# Side-chain replacements in a nanobody against a BrnT family toxin

The target was a BrnT family toxin from Paracoccaceae: MTRLFTWDETKRLKTLEKHGLDFLDVISIFAADHLIIPARSDAEDRFAAIADWNGIMVAVFFTIRGDTTRIITARRARRHERNLYQTLYTRRDQENGIPH

The starting binder was a 125-residue nanobody: EVQLLESGGGLVQPGGSLRLSCAASGFTFSGYGMSWVRQAPGKGPEWVSGISPILDIPYYARSVKGRFTISRDNSKNTLYLQMNSLRAEDTAVYYCARSRYGLYRPIDPSYFDYRGQGTLVTVSS

Predicted starting complex, target first:
Amino acid sequence: MTRLFTWDETKRLKTLEKHGLDFLDVISIFAADHLIIPARSDAEDRFAAIADWNGIMVAVFFTIRGDTTRIITARRARRHERNLYQTLYTRRDQENGIPH
Amino acid sequence: EVQLLESGGGLVQPGGSLRLSCAASGFTFSGYGMSWVRQAPGKGPEWVSGISPILDIPYYARSVKGRFTISRDNSKNTLYLQMNSLRAEDTAVYYCARSRYGLYRPIDPSYFDYRGQGTLVTVSS
């Protein structure tokens, strides 16, 4: 698992202090319901993963480098991010008939 | 431009095996969930199997679980479906499909934004 995810340790600690979100913990969203959307970047393909992490809607920013996923930062999801997530997962569950 | 190209279909006897491939290009492959969807003659599309973005966690329709194995090689941008213990009811055109928003574990075809031309699998004596 650790070799699939990398990050700057200083950034991990700053993000934990600022937002209460530890990269070590929040990467668990990739094994549960999440939504990946493109994120704005001029230099590289960046993505945001939107998910419900322990009752908190989060946005986890990352890039993909070969077999490695580099976590850039994490924050609470903004309104439009939460709305998109909720709309898509509500529709998925209704149309698929699968209880969440 | 997103492109998906399926291959590996053919004629096989019941109980046989086939391996399908899907060559992907034009997007960051491992950032998207991918699926196999099949369509038998005269029927609507049926989701078969999917693989999650990032962690590559596979999931299957009940009709194929235990017989089919989905996988992907992110270094080659290629999705695979290993089909074992094939039955006549597996006869269909098989399509490789990409999830619209990197949505986790969609199975309804309305969540797929691209698919290939398909590859025909015929299981017959």

Residues are numbered sequentially along each chain, without an antibody numbering scheme. All structures and effects on binding here were computed, and none was measured.

In the starting model, CDR2 met a hydrophobic patch formed by target F5, F30, I36, F62 and I64, while CDR1 reached target D45 and F47. CDR3 ran along the target strand carrying L35 and I36 and touched the helical residues L88, Y89 and R92. Each variant was built on, and compared with, the best design so far, called the template.

## 1. I54M

The I54M variant was predicted to associate far less readily than the template. Binder I54, in CDR2, had packed against target F5, F30, F62 and I64, whereas the methionine variant could not be placed reliably. The patch may need the compact, branched shape of isoleucine as well as its hydrophobicity.

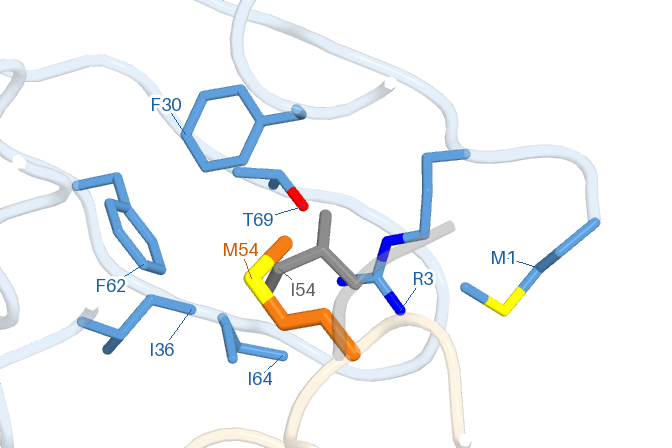
I54M beside target F30, F62 and I64, with the old side chain gray, the new one orange and target residues blue. Here and below, any dashes link polar atoms that lie close in one sampled model; the description keeps to bonds found in a majority of the models.

## 2. T28S/Y104K

The computed verdict on T28S/Y104K was strongly detrimental. In CDR1, T28 had hydrogen-bonded to target D45 and touched F47 and I64. In CDR3, Y104 had rested on target H34, its backbone bonding to target Y89. No dependable complex emerged, and losing either the threonine methyl or the aromatic ring could have been responsible.

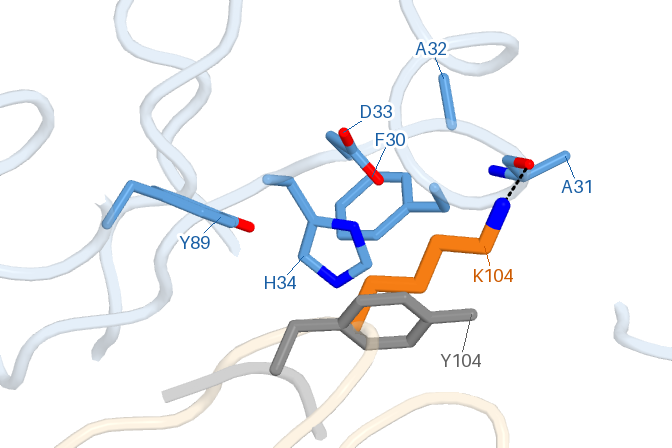
Y104K with target H34, Y89 and neighbouring residues.

## 3. Y111F

Predicted engagement of the target waned sharply with Y111F. Binder Y111, in CDR3, had lain against target R92, and removing only its hydroxyl left the binding mode unresolved. Phenylalanine should be able to pack similarly, so that contact does not explain the loss.

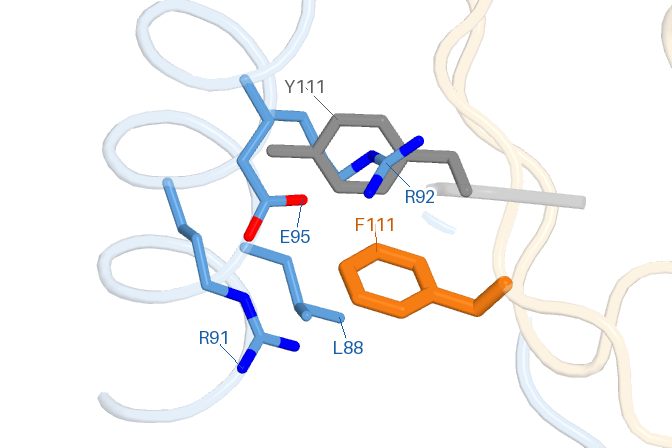
Y111F with target L88, R91, R92 and E95.

## 4. I107W

Compared with the template, the binder carrying I107W showed a large loss of predicted affinity. This CDR3 position had made no consistent contact with the target, and the variant had no convincing placement. The bulky indole may have crowded the interface or disturbed the loop.

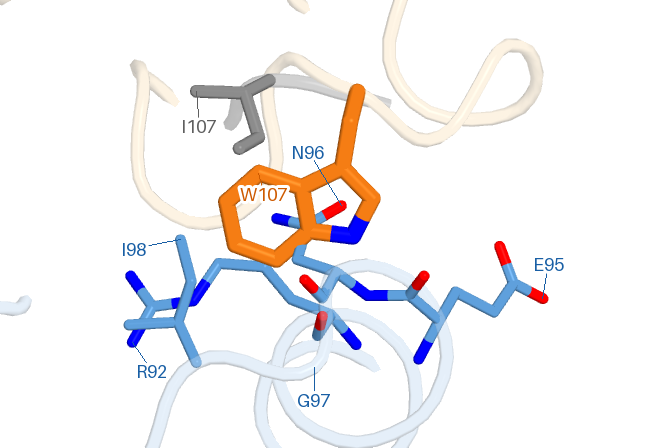
I107W laid onto the template's pose, near target R92, E95 and N96.

## 5. G102W

G102W was expected to bind far worse than the template. Binder G102, in CDR3, had only grazed target H34, L35 and I36, and with tryptophan the complex became uncertain. Glycine probably let the loop approach this strand more closely than a large side chain would.

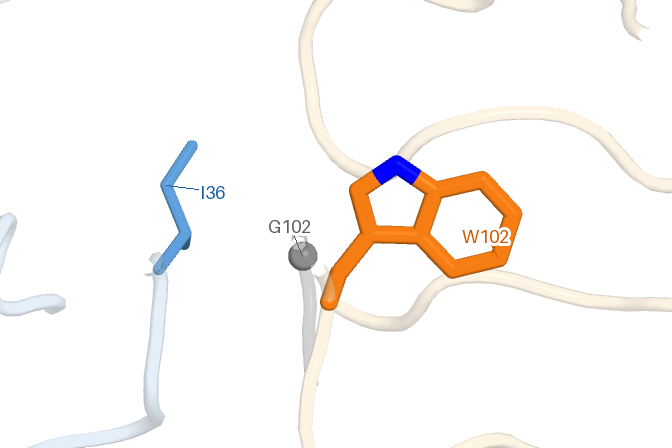
G102W beside target I36.

## 6. P53D

P53D weakened the modelled association. In CDR2, P53 had packed against target H34 and I36. Aspartate kept both contacts and added a hydrogen bond to H34. That bond apparently could not pay for placing a charge beside hydrophobic I36, or for giving up proline's restraint on the loop.

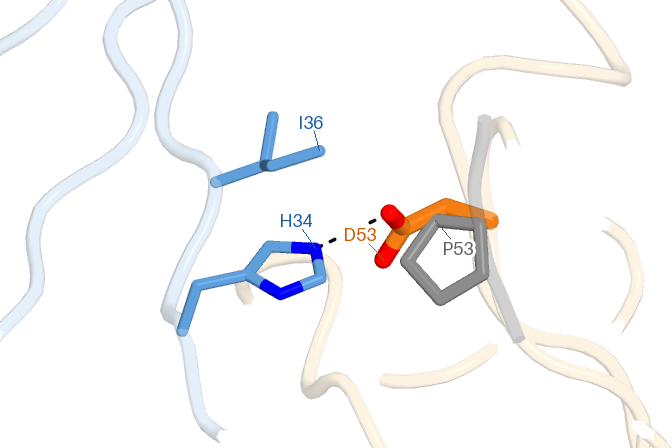
P53D with target H34 and I36.

## 7. Y101R/S110N

The Y101R/S110N variant was computed to associate much less readily than the template. Binder Y101 had packed against target L35 and L88 and shared a backbone hydrogen bond with I36, while S110, also in CDR3, had no regular partner. The variant could not be positioned with confidence. A charge between two leucines looked unfavourable, although this pair alone could not assign blame.

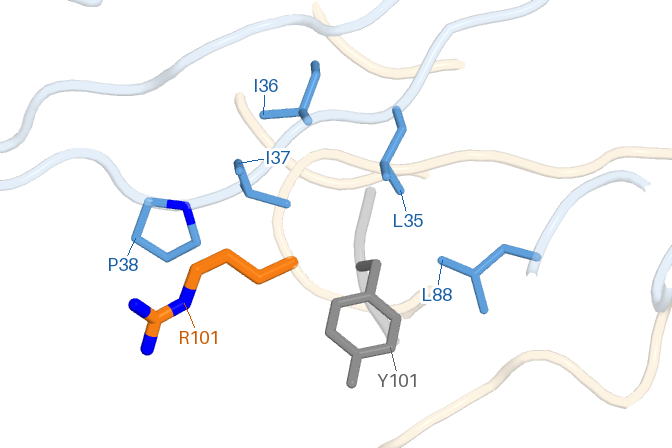
Y101R laid onto the template's pose, near target L35, I36 and L88.

## 8. G102K/Y104F

For G102K/Y104F, the prediction was severely detrimental. The replacements put a long, charged side chain where binder G102 had skirted target H34 to I36, and took the hydroxyl from the ring lying on H34. No trustworthy arrangement remained. Crowding at position 102 would fit the G102W result, but Y104F may also have contributed.

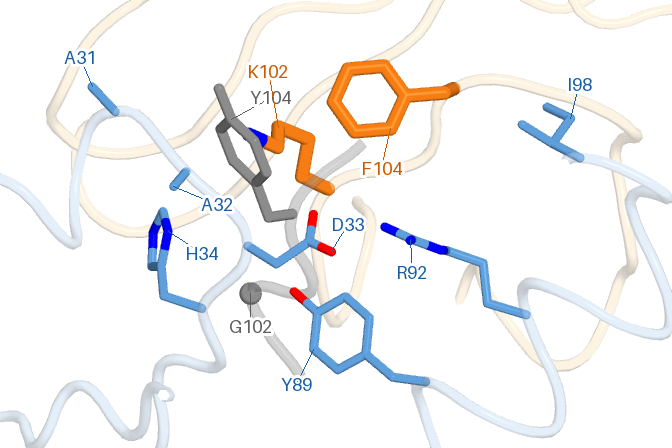
G102K/Y104F laid onto the template's pose, near target A31 to H34 and Y89.

## 9. T28Y/Y104W

Modelled engagement fell steeply with T28Y/Y104W. Both replacements enlarged binder residues already in contact, T28 with target D45, F47 and I64, and Y104 with target H34. Either site may have lacked room, but the new complex was too uncertain to tell.

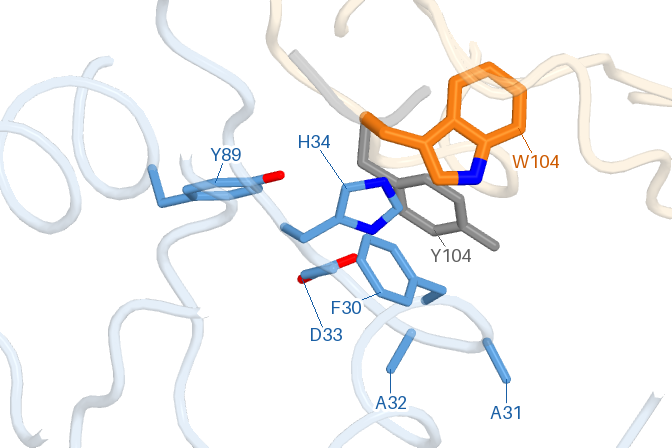
Y104W with target F30 to H34 and Y89.

## 10. I54R/Y111N

The binder carrying I54R/Y111N had far lower predicted affinity than the template. Arginine brought a charge to the position facing target F5, F30 and F62, and asparagine removed the ring beside target R92. No clear binding mode was found. Both positions had already been sensitive to gentler changes, so either could account for this.

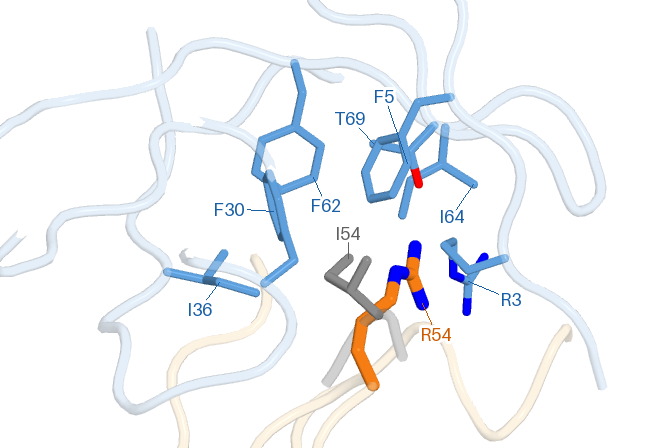
I54R among target F5, F30, F62 and I64.

## 11. G31E/Y104H

G31E/Y104H was predicted to bind much worse than the template. Binder G31, in CDR1, had lightly brushed target I36 and I64, an unpromising setting for a carboxylate. Histidine at binder position 104 offered target H34 a smaller, more polar ring. The variant had no reliable placement, and the two effects could not be separated.

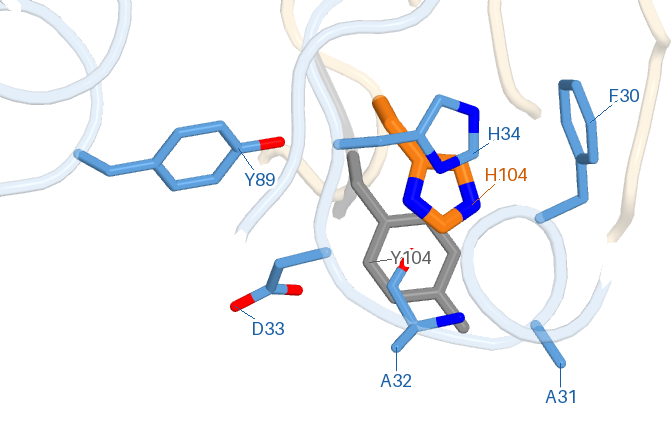
Y104H with target F30 to H34 and Y89.

## 12. Y101R

On its own, Y101R weakened the computed association. The tyrosine's packing on target L35 and L88 gave way to an ill-defined complex, consistent with those leucines preferring an aromatic neighbour to a charged one. The loss was smaller than for Y101R/S110N, suggesting that S110N had added a cost that the contacts do not explain.

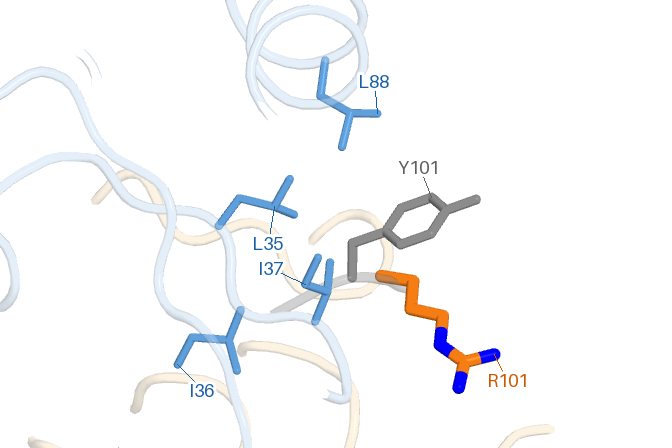
Y101R with target L35, I36, I37 and L88.

## 13. G31A

The G31A variant was predicted to associate far more readily, and it became the template. Where glycine had only skimmed target I36 and I64, alanine packed against target F47. Nearby, binder L55 gained contact with target M1, and binder I54 lost contact with target I64. The methyl group probably filled a small hydrophobic gap, and it may also have made CDR1 less flexible.

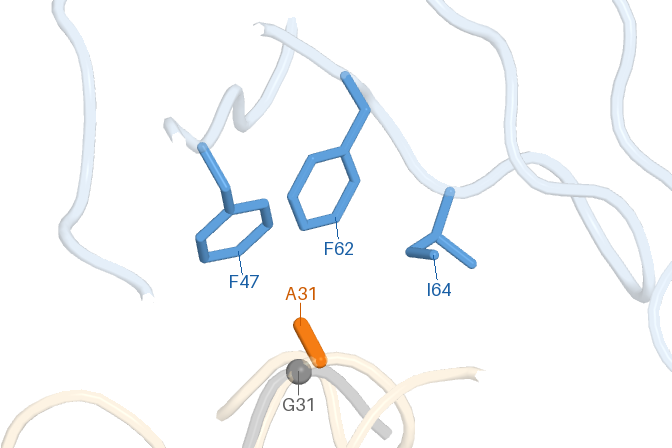
G31A with target F47, F62 and I64.

## 14. S30R/G33S

The computed verdict on S30R/G33S was beneficial, and both CDR1 replacements joined G31A in the template. Binder S30 had scarcely reached target R3 and I64. Arginine packed on I64 and hydrogen-bonded to the backbone of target D67, a natural use of its aliphatic stem and polar tip. Binder position 33 had no persistent target contact before or after.

Elsewhere, binder G102 gained a backbone hydrogen bond with target I36, and binder Y104 packed on target A31 and bonded to its backbone. Contacts from binder I54, L55 and Y101 to target R3, M1 and I37, respectively, were lost. This variant alone could not apportion the gain.

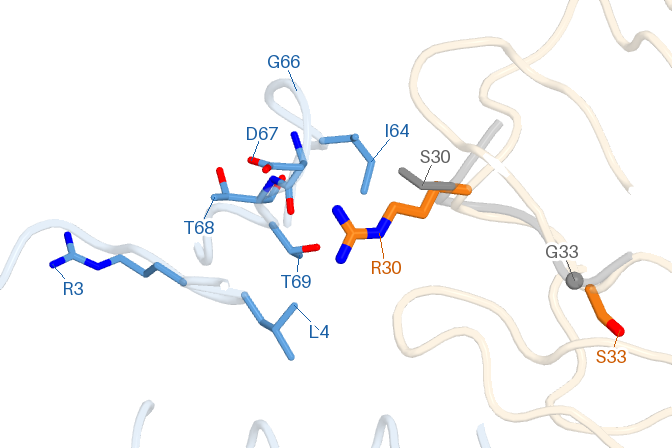
S30R/G33S with target R3, I64 and D67.

## 15. A31W/G102Y

Predicted engagement dropped sharply with A31W/G102Y. Binder A31 had fitted against target F47, and binder G102 had paired with the backbone of target I36. With large aromatics at both positions, no credible complex formed, plausibly because one or both spaces were overfilled.

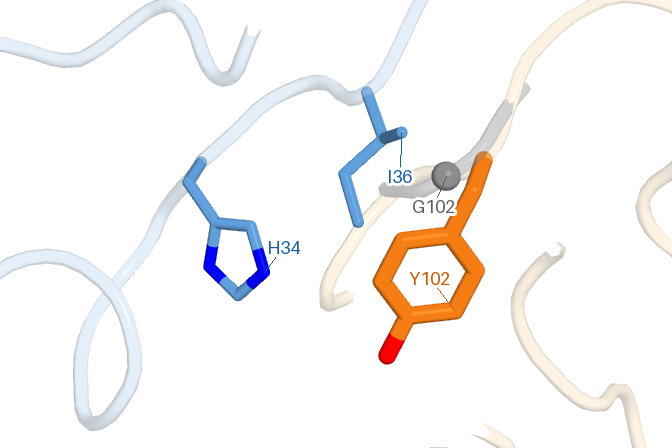
G102Y with target H34 and I36.

## 16. Y111L

The binder carrying Y111L showed essentially no change in predicted affinity, and the template kept its tyrosine. By now, binder Y111 packed on target R91 and R92 and hydrogen-bonded to the backbones of L88 and R92. Leucine instead packed on target L88, while binder Y101 regained target I37 and binder I57 lost target A31. Hydrophobic packing may have offset the lost bonds. Y111F had fared much worse, but on a different template, so tolerance here may depend on both shape and background.

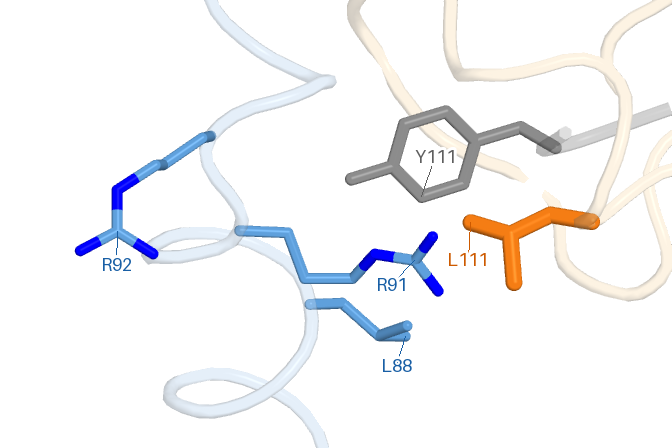
Y111L with target L88, R91 and R92.

## 17. S33G

S33G was expected to bind worse than the template, so serine stayed. Neither residue made steady contact with the target. This reversal isolated a contribution from binder S33, presumably an indirect one such as steadying CDR1.

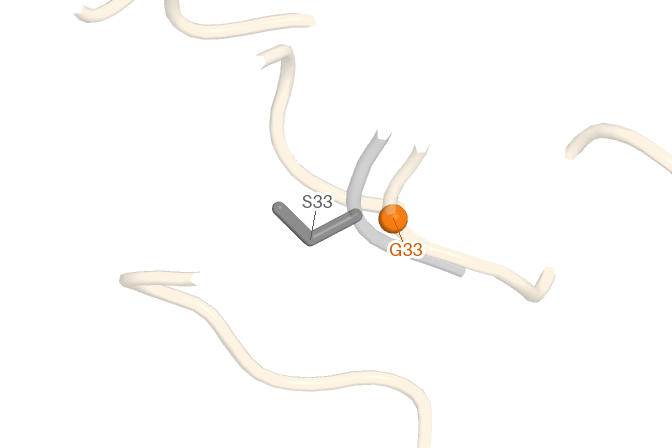
S33G, with no target residue close enough to be drawn.

## 18. R30Y/G102R

R30Y/G102R greatly weakened the modelled association. It replaced the binder arginine that had reached target I64 and D67, along with the glycine paired with target I36. The resulting pose was unreliable. Bulk at position 102 was again a likely cause, though R30Y was not tested separately.

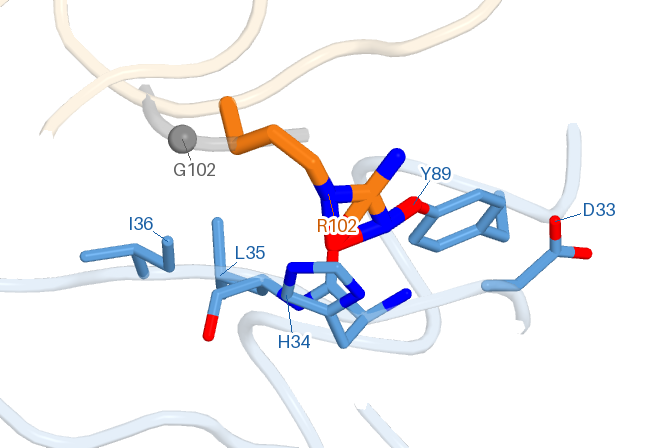
G102R with target D33 to I36 and Y89.

## 19. G102W/Y111Q

The G102W/Y111Q variant was computed to associate far less readily than the template. Binder W102 packed on target H34 and made its backbone bond there instead of at I36, which now paired with binder R100. Binder Y104 lost its contacts with target H34 and Y89 and bonded to D33. Binder Q111 offered only a hydrogen bond to target R92, and binder I54 picked up target T69.

CDR3 thus appeared to have slipped along the target strand, perhaps to accommodate the indole, and the new contacts did not seem to compensate.

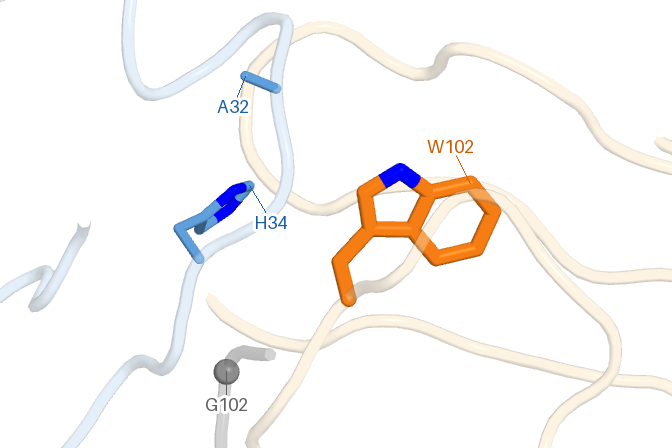
G102W near target A32 and H34, with the template laid onto the new pose.

## The final design

The best design was G31A/S30R/G33S, from variant 14, and it was predicted to bind far better than the start.

Its sequence was: EVQLLESGGGLVQPGGSLRLSCAASGFTFRAYSMSWVRQAPGKGPEWVSGISPILDIPYYARSVKGRFTISRDNSKNTLYLQMNSLRAEDTAVYYCARSRYGLYRPIDPSYFDYRGQGTLVTVSS

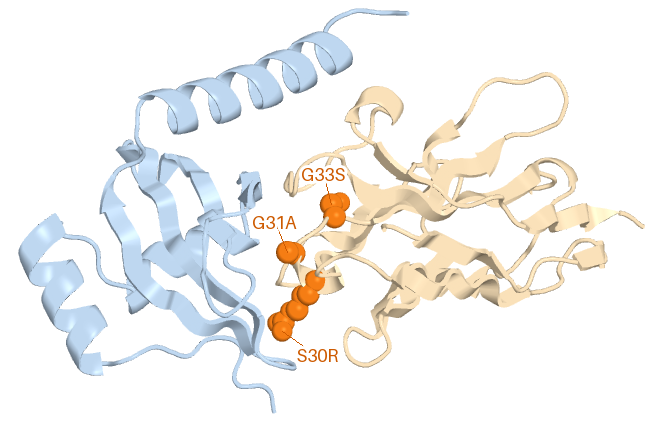
The final complex, with the target pale blue, the binder pale orange and the side chains of G31A/S30R/G33S as orange spheres.

## What this target wants from a binder

The predictions favoured closely fitting hydrophobic residues in CDR2. Binder I54 and L55 covered target F5 and F30, flanked by binder P53 on target H34 and I36 and binder I57 on target A31. In CDR1, they favoured a small alanine at 31 against target F47, with threonine retained at 28 for target D45. Arginine at 30, reaching target I64 and D67, was favoured together with serine at 33, which seemed to help indirectly.

In CDR3, the preferred arrangement had glycine at 102 pairing with the backbone of target I36. Around it, binder Y101 and L103 packed on target L35 and L88, and binder Y104 lay along target A31 to H34. Y104 was only replaced alongside other residues, so its own requirements are less certain. Binder position 111 accepted tyrosine or leucine against the target helix in the final background.

The predictions argued against bulk at binder positions 102 and 107, aspartate at 53 and arginine at 101. On the starting design, even the conservative I54M and Y111F were costly. Overall, they favoured preserving the close backbone approach of CDR3 and keeping charges off the hydrophobic contacts, with the largest gain coming from a single added methyl group.